# Minibinder variants against UPF0122 protein F3D3_3408

The target is UPF0122 protein F3D3_3408, from Eubacteriales.

Target sequence: MFEKKLRLVDLYDFYGKMLTDKQNETMDLYCNMDLSLGEISENLSISRQAVHDTIKRTDKALEKLEAQLGLYERFVSRQNDFNEILKLVEAFKEDHNEKHIDQIARIATKQVE

Starting binder sequence: PSLAENFANMSPVEQWALQQLVQYDRSRKAGLTTEEMVAQVQEAGEEALRNLPLSPKEQREIREVTEAIKSIIRELA

Predicted starting complex, target first:
């Protein structure tokens, strides 16, 4: 649940402009204001079930947009590559193994080809 | 982290794509038709390919994302 919400927040950051105003109303409270479903229910004067259903439908819409556009996956993949390069730099500092330099070069080359 | 903090860490393609989604939102609210918005995305993709210093991989990505955004705009119509 915690990691699933983090993904939802990130997808909302990327794709929120493609959502309806009603979806944004709920998602701003859920993702940006970090309100509980009960707090959102009170804020919008709708049932907790209606809040839950809106979040579930919106999550599905965001996942569909990500399946089509892949912006979040592209971003995460590049961040992972940079983090791997940083790990290889630290490994080289510790053991002076030139294989770490070779691996850095391979990852960096992939980013530009 | 907020979108603003992540924007600076995004690739040129990701930054460009998000700018197109912002432009879609603006154009939709201004009352442009679906085909006018599709044409705007197509022209924006062509402009990016002409004007940005893109690697071959980034050029392929711009073309792919351009077609995906156009398709989504038509689906949302």
């Amino acid at each position: 649940m915690f990691e699933k919400k983090l993904r939802l927040v990130d997808l909302y950051d990327f794709y929120g402009k493609m959502l309806t105003d009603k979806q944004n109303e709920t998602m701003d409270l859920y993702c940006n204001m970090d309100l509980s479903l009960g707090e959102i229910s009170e804020n919008l004067s709708i049932s907790r079930q209606a809040v839950h259903d809106t979040i579930k439908r919106t999550d599905k819409a965001l996942e569909k947009l990500e399946a089509q556009l892949g912006l979040y996956e592209r971003f995460v993949s590049r961040q992972n590559d940079f983090n791997e390069i940083l790990k290889l730099v630290e490994a080289f500092k510790e053991d002076h193994n030139e294989k770490h330099i070779d691996q850095i070069a391979r990852i960096a080359t992939k980013q530009v080809e | 982290p907020s979108l603003a903090e992540n924007f600076a860490n995004m690739s040129p393609v990701e930054q460009w794509a998000l700018q197109q989604l912002v432009q879609y939102d603006r154009s939709r609210k201004a009352g442009l038709t679906t085909e006018e918005m599709v044409a705007q995305v197509q022209e924006a993709g062509e402009e990016a390919l002409r004007n940005l210093p893109l690697s071959p991989k980034e050029q392929r990505e711009i073309r792919e994302v351009t077609e995906a955004i156009k398709s989504i705009i038509r689906e949302l119509a």

All structures and binding outcomes here are computed from modelled interfaces, not measured.

## 1. M to F at position 10

The M to F form at position 10 is predicted to grip the target about as tightly as the starting design. Either side chain reaches from a binder loop to target F14 and F75, so this aromatic patch seems to accept both nonpolar shapes. M10 stays.

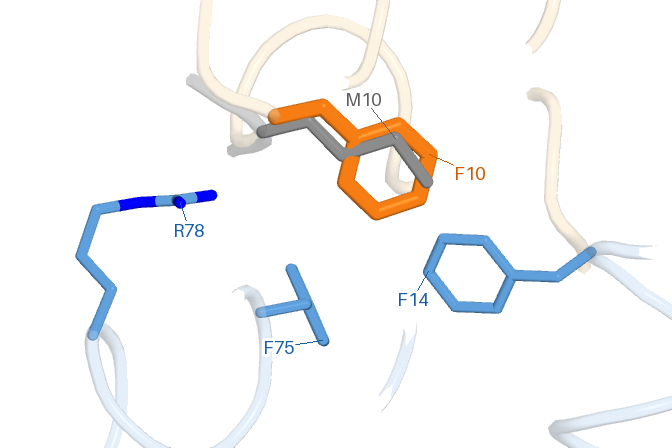
M to F at position 10 beside target F14, F75 and R78, with the old side chain gray, the new one orange and target residues blue. Here and below, any dashes link polar atoms that lie close in one sampled model; the description keeps to bonds found in a majority of the models.

## 2. R to K at position 50

The R to K variant at position 50 is expected to bind about as well as the best design so far. The swap keeps a positive charge on binder helix 3, where neither residue makes a lasting contact with the target. R50 stays.

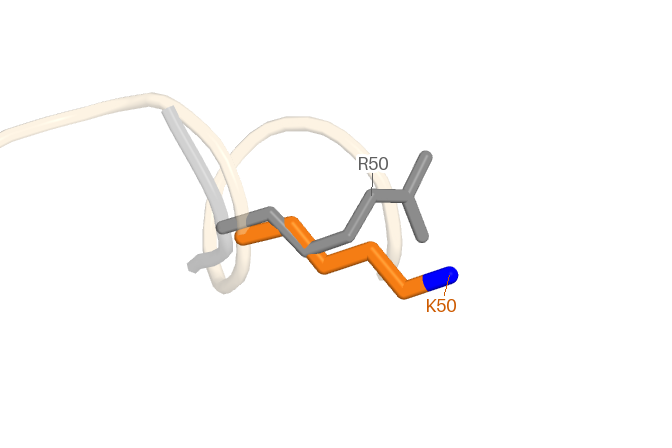
R to K at position 50, with no target residue near enough to draw.

## 3. E to Q at position 61

Set against the best design so far, E to Q at position 61 has inferior predicted binding. E61, on binder helix 4, forms a salt bridge with target R74, whereas the variant cannot be placed on the target with confidence. Glutamine is similar in size but neutral, which suggests that the charge matters. E61 stays.

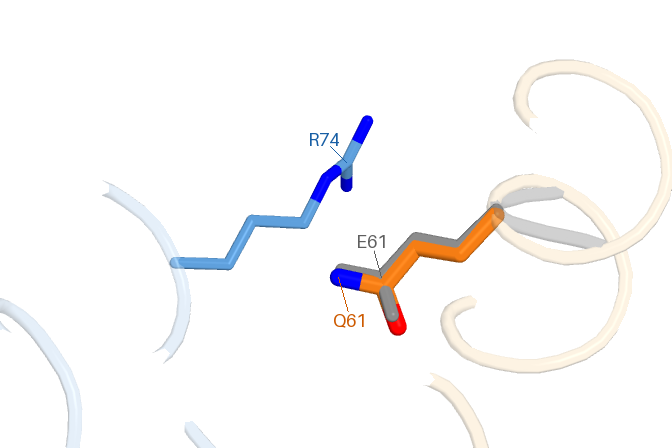
E to Q at position 61 near target R74, with the variant laid onto the earlier design's pose.

## 4. L to I at position 21

For L to I at position 21, predicted affinity is sharply up. L21, on binder helix 2, rests against target Y15 and M18; isoleucine keeps both and also reaches target K17. The two side chains are equal in size, but isoleucine branches closer to the backbone, a shape that may fit this surface better. This variant becomes the best design so far.

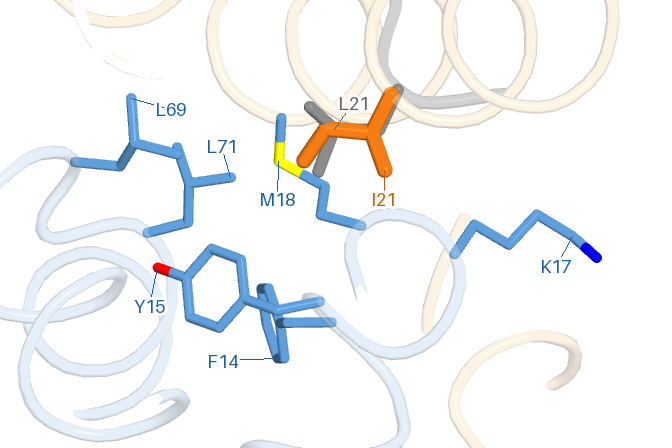
L to I at position 21 among target F14, Y15, K17, M18, L69 and L71.

## 5. M to E at position 10

With M to E at position 10, the modelled association seems to deteriorate. The loop residue leaves target F14 and F75 and only grazes target R78 and F82. Binder N6 loses its packing against F75, and binder E14 loses its hydrogen bond to the F75 backbone.

Binder L3 shifts from target D13 to target D10 and F75, and the backbone of binder A4 gains a hydrogen bond to D13. These contacts apparently cannot make up for replacing a nonpolar partner of the aromatic patch with a charge. M10 stays.

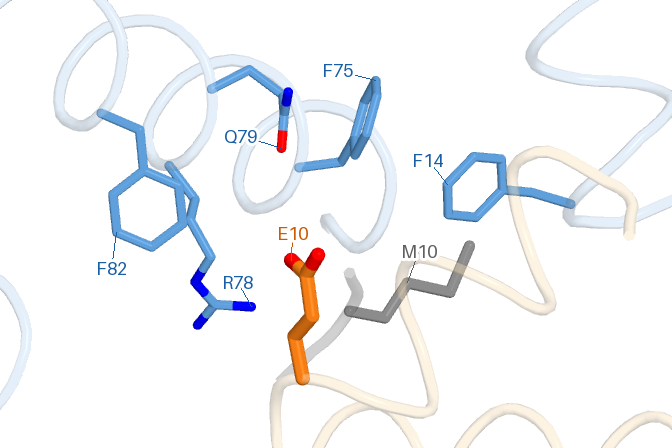
M to E at position 10 with target F14, F75, R78, Q79 and F82.

## 6. A to F at position 17

If A to F at position 17 is tested, it is expected to come out far behind the best design so far. A17, on binder helix 2, sits against target L71, and the variant has no reliable bound arrangement. A space that suits a methyl group probably cannot hold a ring. A17 stays.

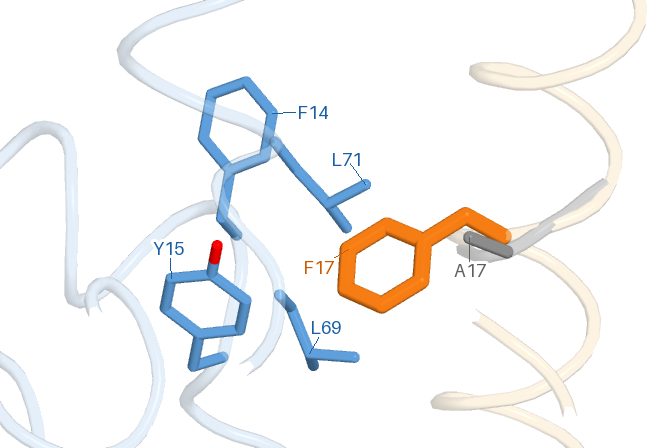
A to F at position 17, laid onto the earlier design's pose, with target F14, Y15, L69 and L71.

## 7. Y to M at position 24

The Y to M form at position 24 is predicted to grip the target far less tightly. Y24, on binder helix 2, lies against target M18. The variant's placement is uncertain, so its contacts offer no explanation, but a broad, rigid ring may support M18 in a way that a flexible chain cannot. Y24 stays.

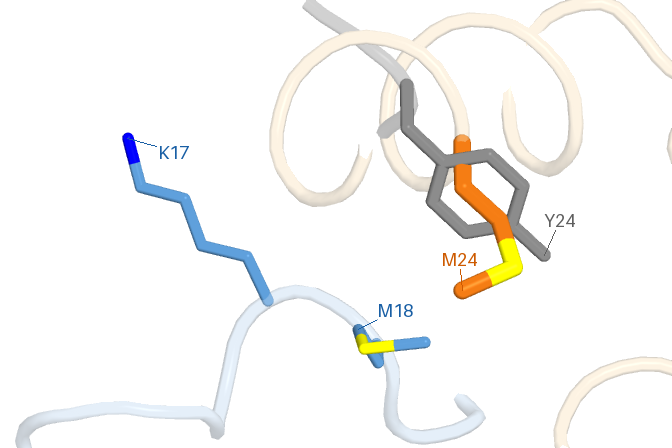
Y to M at position 24 beside target K17 and M18.

## 8. D to W at position 25

The D to W variant at position 25 is expected to bind much less avidly than the best design so far. In that design, D25 on binder helix 2 both touches target K17 and forms a salt bridge with it. Tryptophan yields no dependable complex; added bulk, lost charge or both could be responsible. D25 stays.

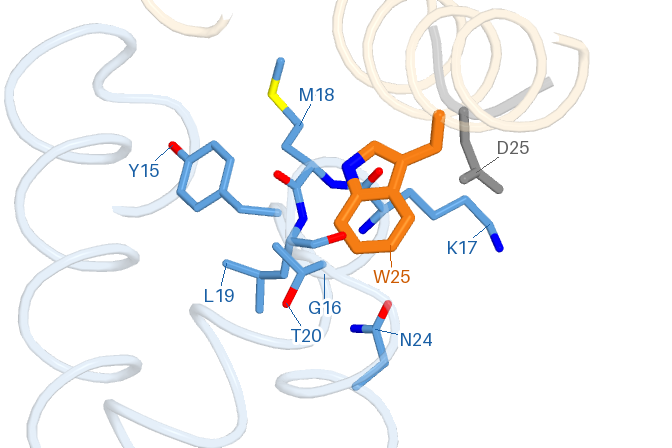
D to W at position 25, laid onto the earlier design's pose, with target Y15 through T20 and N24.

## 9. E to S at position 14

Set against the best design so far, E to S at position 14 has superior predicted binding. E14, on binder helix 2, contacts target R74 and F75, hydrogen-bonds to the F75 backbone and forms a salt bridge with target R78. Serine only brushes target L71 and R74, while binder S55 gains a hydrogen bond to the backbone of target E113.

The local contacts do not explain the gain. Possibly, fitting a long, charged side chain here costs more than its interactions return. S14 joins I21 in the best design so far.

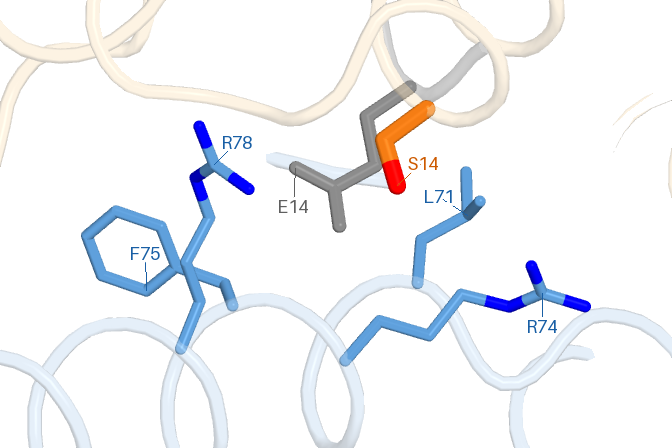
E to S at position 14 with target L71, R74, F75 and R78.

## 10. L to F at position 18

For L to F at position 18, predicted affinity is flat. L18, on binder helix 2, touches target F14 and L71, while phenylalanine keeps only F14. Elsewhere, binder R28 gains a salt bridge with target D21, so the changes may offset each other. L18 stays.

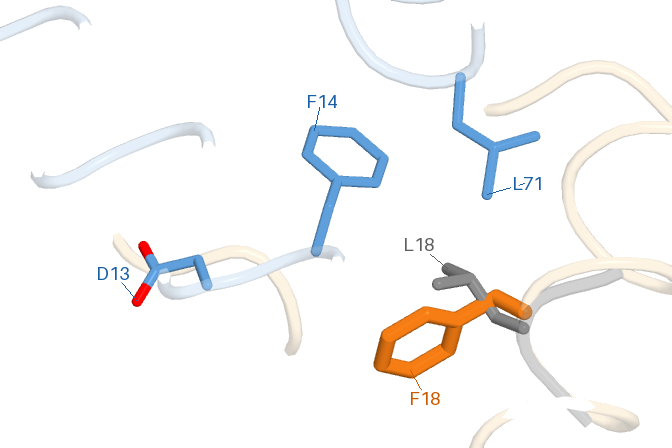
L to F at position 18 beside target D13, F14 and L71.

## 11. V to D at position 22

With V to D at position 22, the modelled association seems to improve. V22, on binder helix 2, leans on target K17. Aspartate keeps that contact and adds a salt bridge to the lysine, while binder D25 loses its own. A negative charge suits this neighbor, but the bridge has only changed hands and may not account for the gain. D22 is carried forward with S14 and I21.

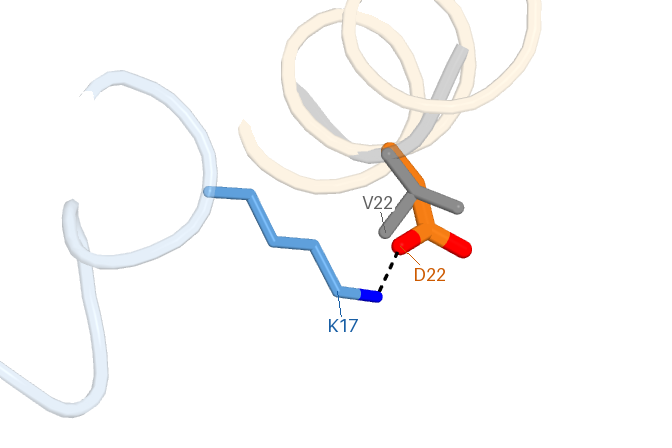
V to D at position 22 beside target K17.

## 12. N to E at position 9

If N to E at position 9 is tested, it is expected to finish level with the best design so far. Both residues, on binder helix 1, hydrogen-bond to target R78 through their own backbone, which probably explains why the side chain matters little. N9 stays.

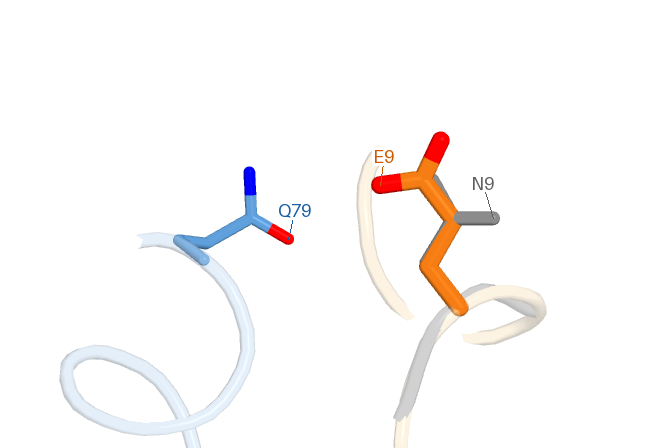
N to E at position 9 near target Q79.

## 13. D to W at position 22

The D to W form at position 22 is predicted to grip the target about as tightly as the best design so far. Tryptophan gives up the salt bridge and only skims target K17. The tie suggests that this position tolerates bulk and does not require the charge pair. D22 stays.

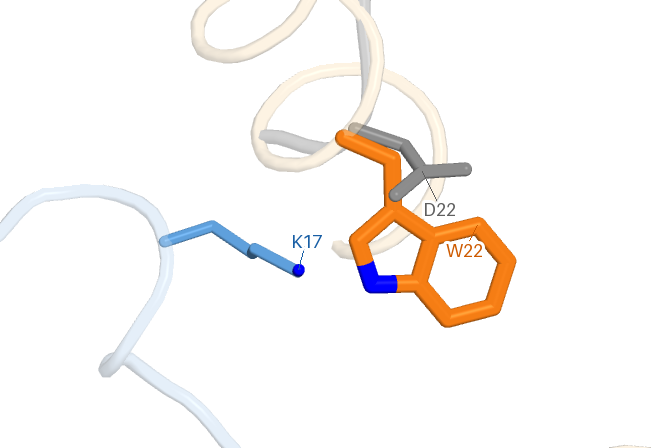
D to W at position 22 beside target K17.

## 14. M to W at position 10

The M to W variant at position 10 is expected to bind less avidly than the best design so far. Tryptophan keeps the loop's contacts with target F14 and F75 and adds target L71, so contacts alone do not explain the drop. Since phenylalanine is tolerated, the larger ring system may be too bulky to sit comfortably. M10 stays.

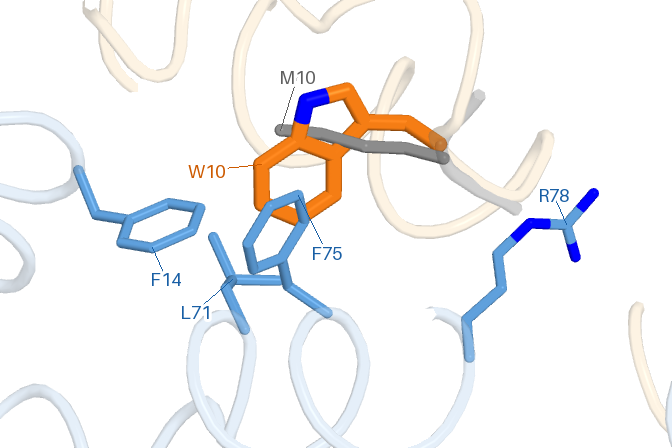
M to W at position 10 with target F14, L71, F75 and R78.

## 15. N to D at position 9

Set against the best design so far, N to D at position 9 is indistinguishable in predicted binding. The binder's backbone hydrogen bond to target R78 persists, and, as with glutamate, a negative charge brings no evident benefit. N9 stays.

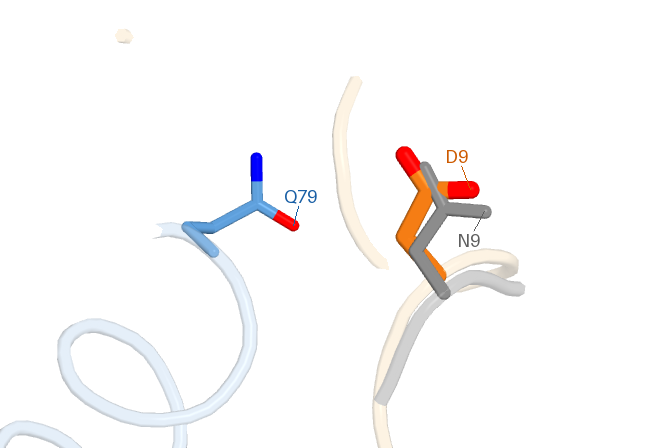
N to D at position 9 near target Q79.

## 16. D to Q at position 22

For D to Q at position 22, predicted affinity is essentially unchanged. Glutamine has no persistent target contact, binder D25 takes back the salt bridge with target K17, and binder L18 loses touch with target L71.

Aspartate, tryptophan and glutamine fare alike despite different contacts. The earlier gain may therefore owe more to removing valine, whose branching near the backbone can be unfavorable in a helix. D22 stays.

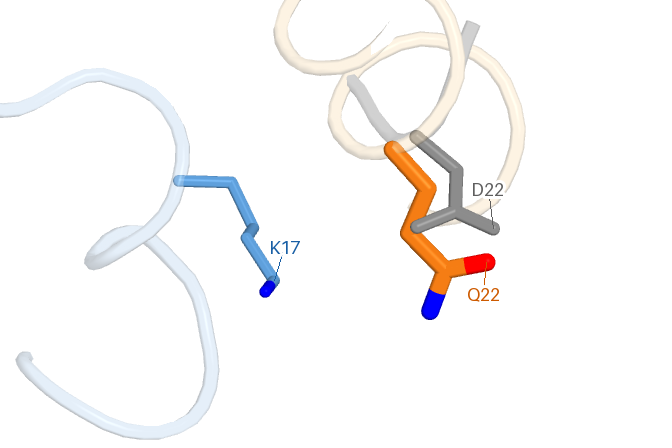
D to Q at position 22 near target K17.

## 17. L to M at position 3

With L to M at position 3, the modelled association seems to hold. L3, on binder helix 1, rests on target D13 and F14, while methionine reaches only D13. Binder M10 and L18 also cover F14 in the best design so far, which may make this contact dispensable. L3 stays.

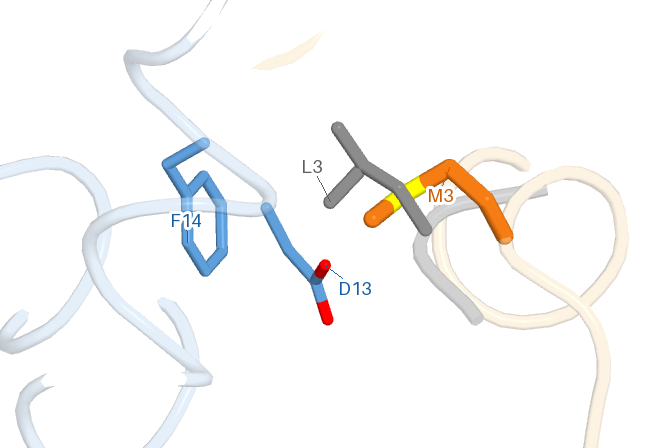
L to M at position 3 beside target D13 and F14.

## The best design overall

The best design carries E to S at position 14, L to I at position 21 and V to D at position 22. It is predicted to bind far better than the start, and its interface is modelled with confidence.

Final binder sequence: PSLAENFANMSPVSQWALQQIDQYDRSRKAGLTTEEMVAQVQEAGEEALRNLPLSPKEQREIREVTEAIKSIIRELA

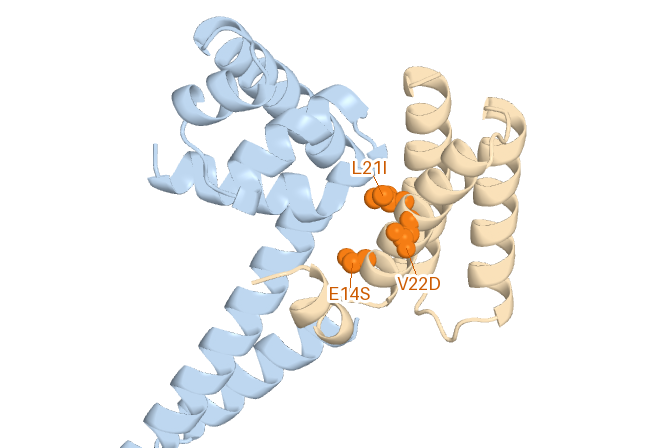
The whole final complex, with the target pale blue, the binder pale orange and the side chains that differ from the start as orange spheres.

## What this target wants from a binder

The predictions favor a closely fitted nonpolar face on binder helix 2: small A17 against target L71, leucine or phenylalanine at 18 against target F14, isoleucine at 21 against target Y15 and M18, and aromatic Y24 against M18. Binder position 10 covers target F14 and F75 well with methionine or phenylalanine. Binder I72 and L76 also meet target M18, though no variant probes them.

Among polar residues, the predictions favor acids at binder position 61, facing target R74, and at 25, beside target K17. Small serine is preferred to glutamate at binder position 14, despite the lost salt bridge. Position 22 accepts aspartate, glutamine or tryptophan, and binder positions 3, 9 and 50 tolerate the swaps tried.

On the binder, the predictions argue against bulky rings at 17 or 25, glutamate or tryptophan at 10, methionine at 24, valine at 22 and neutral glutamine at 61. Across these variants, side-chain size and shape appear to guide predicted binding better than added contacts alone.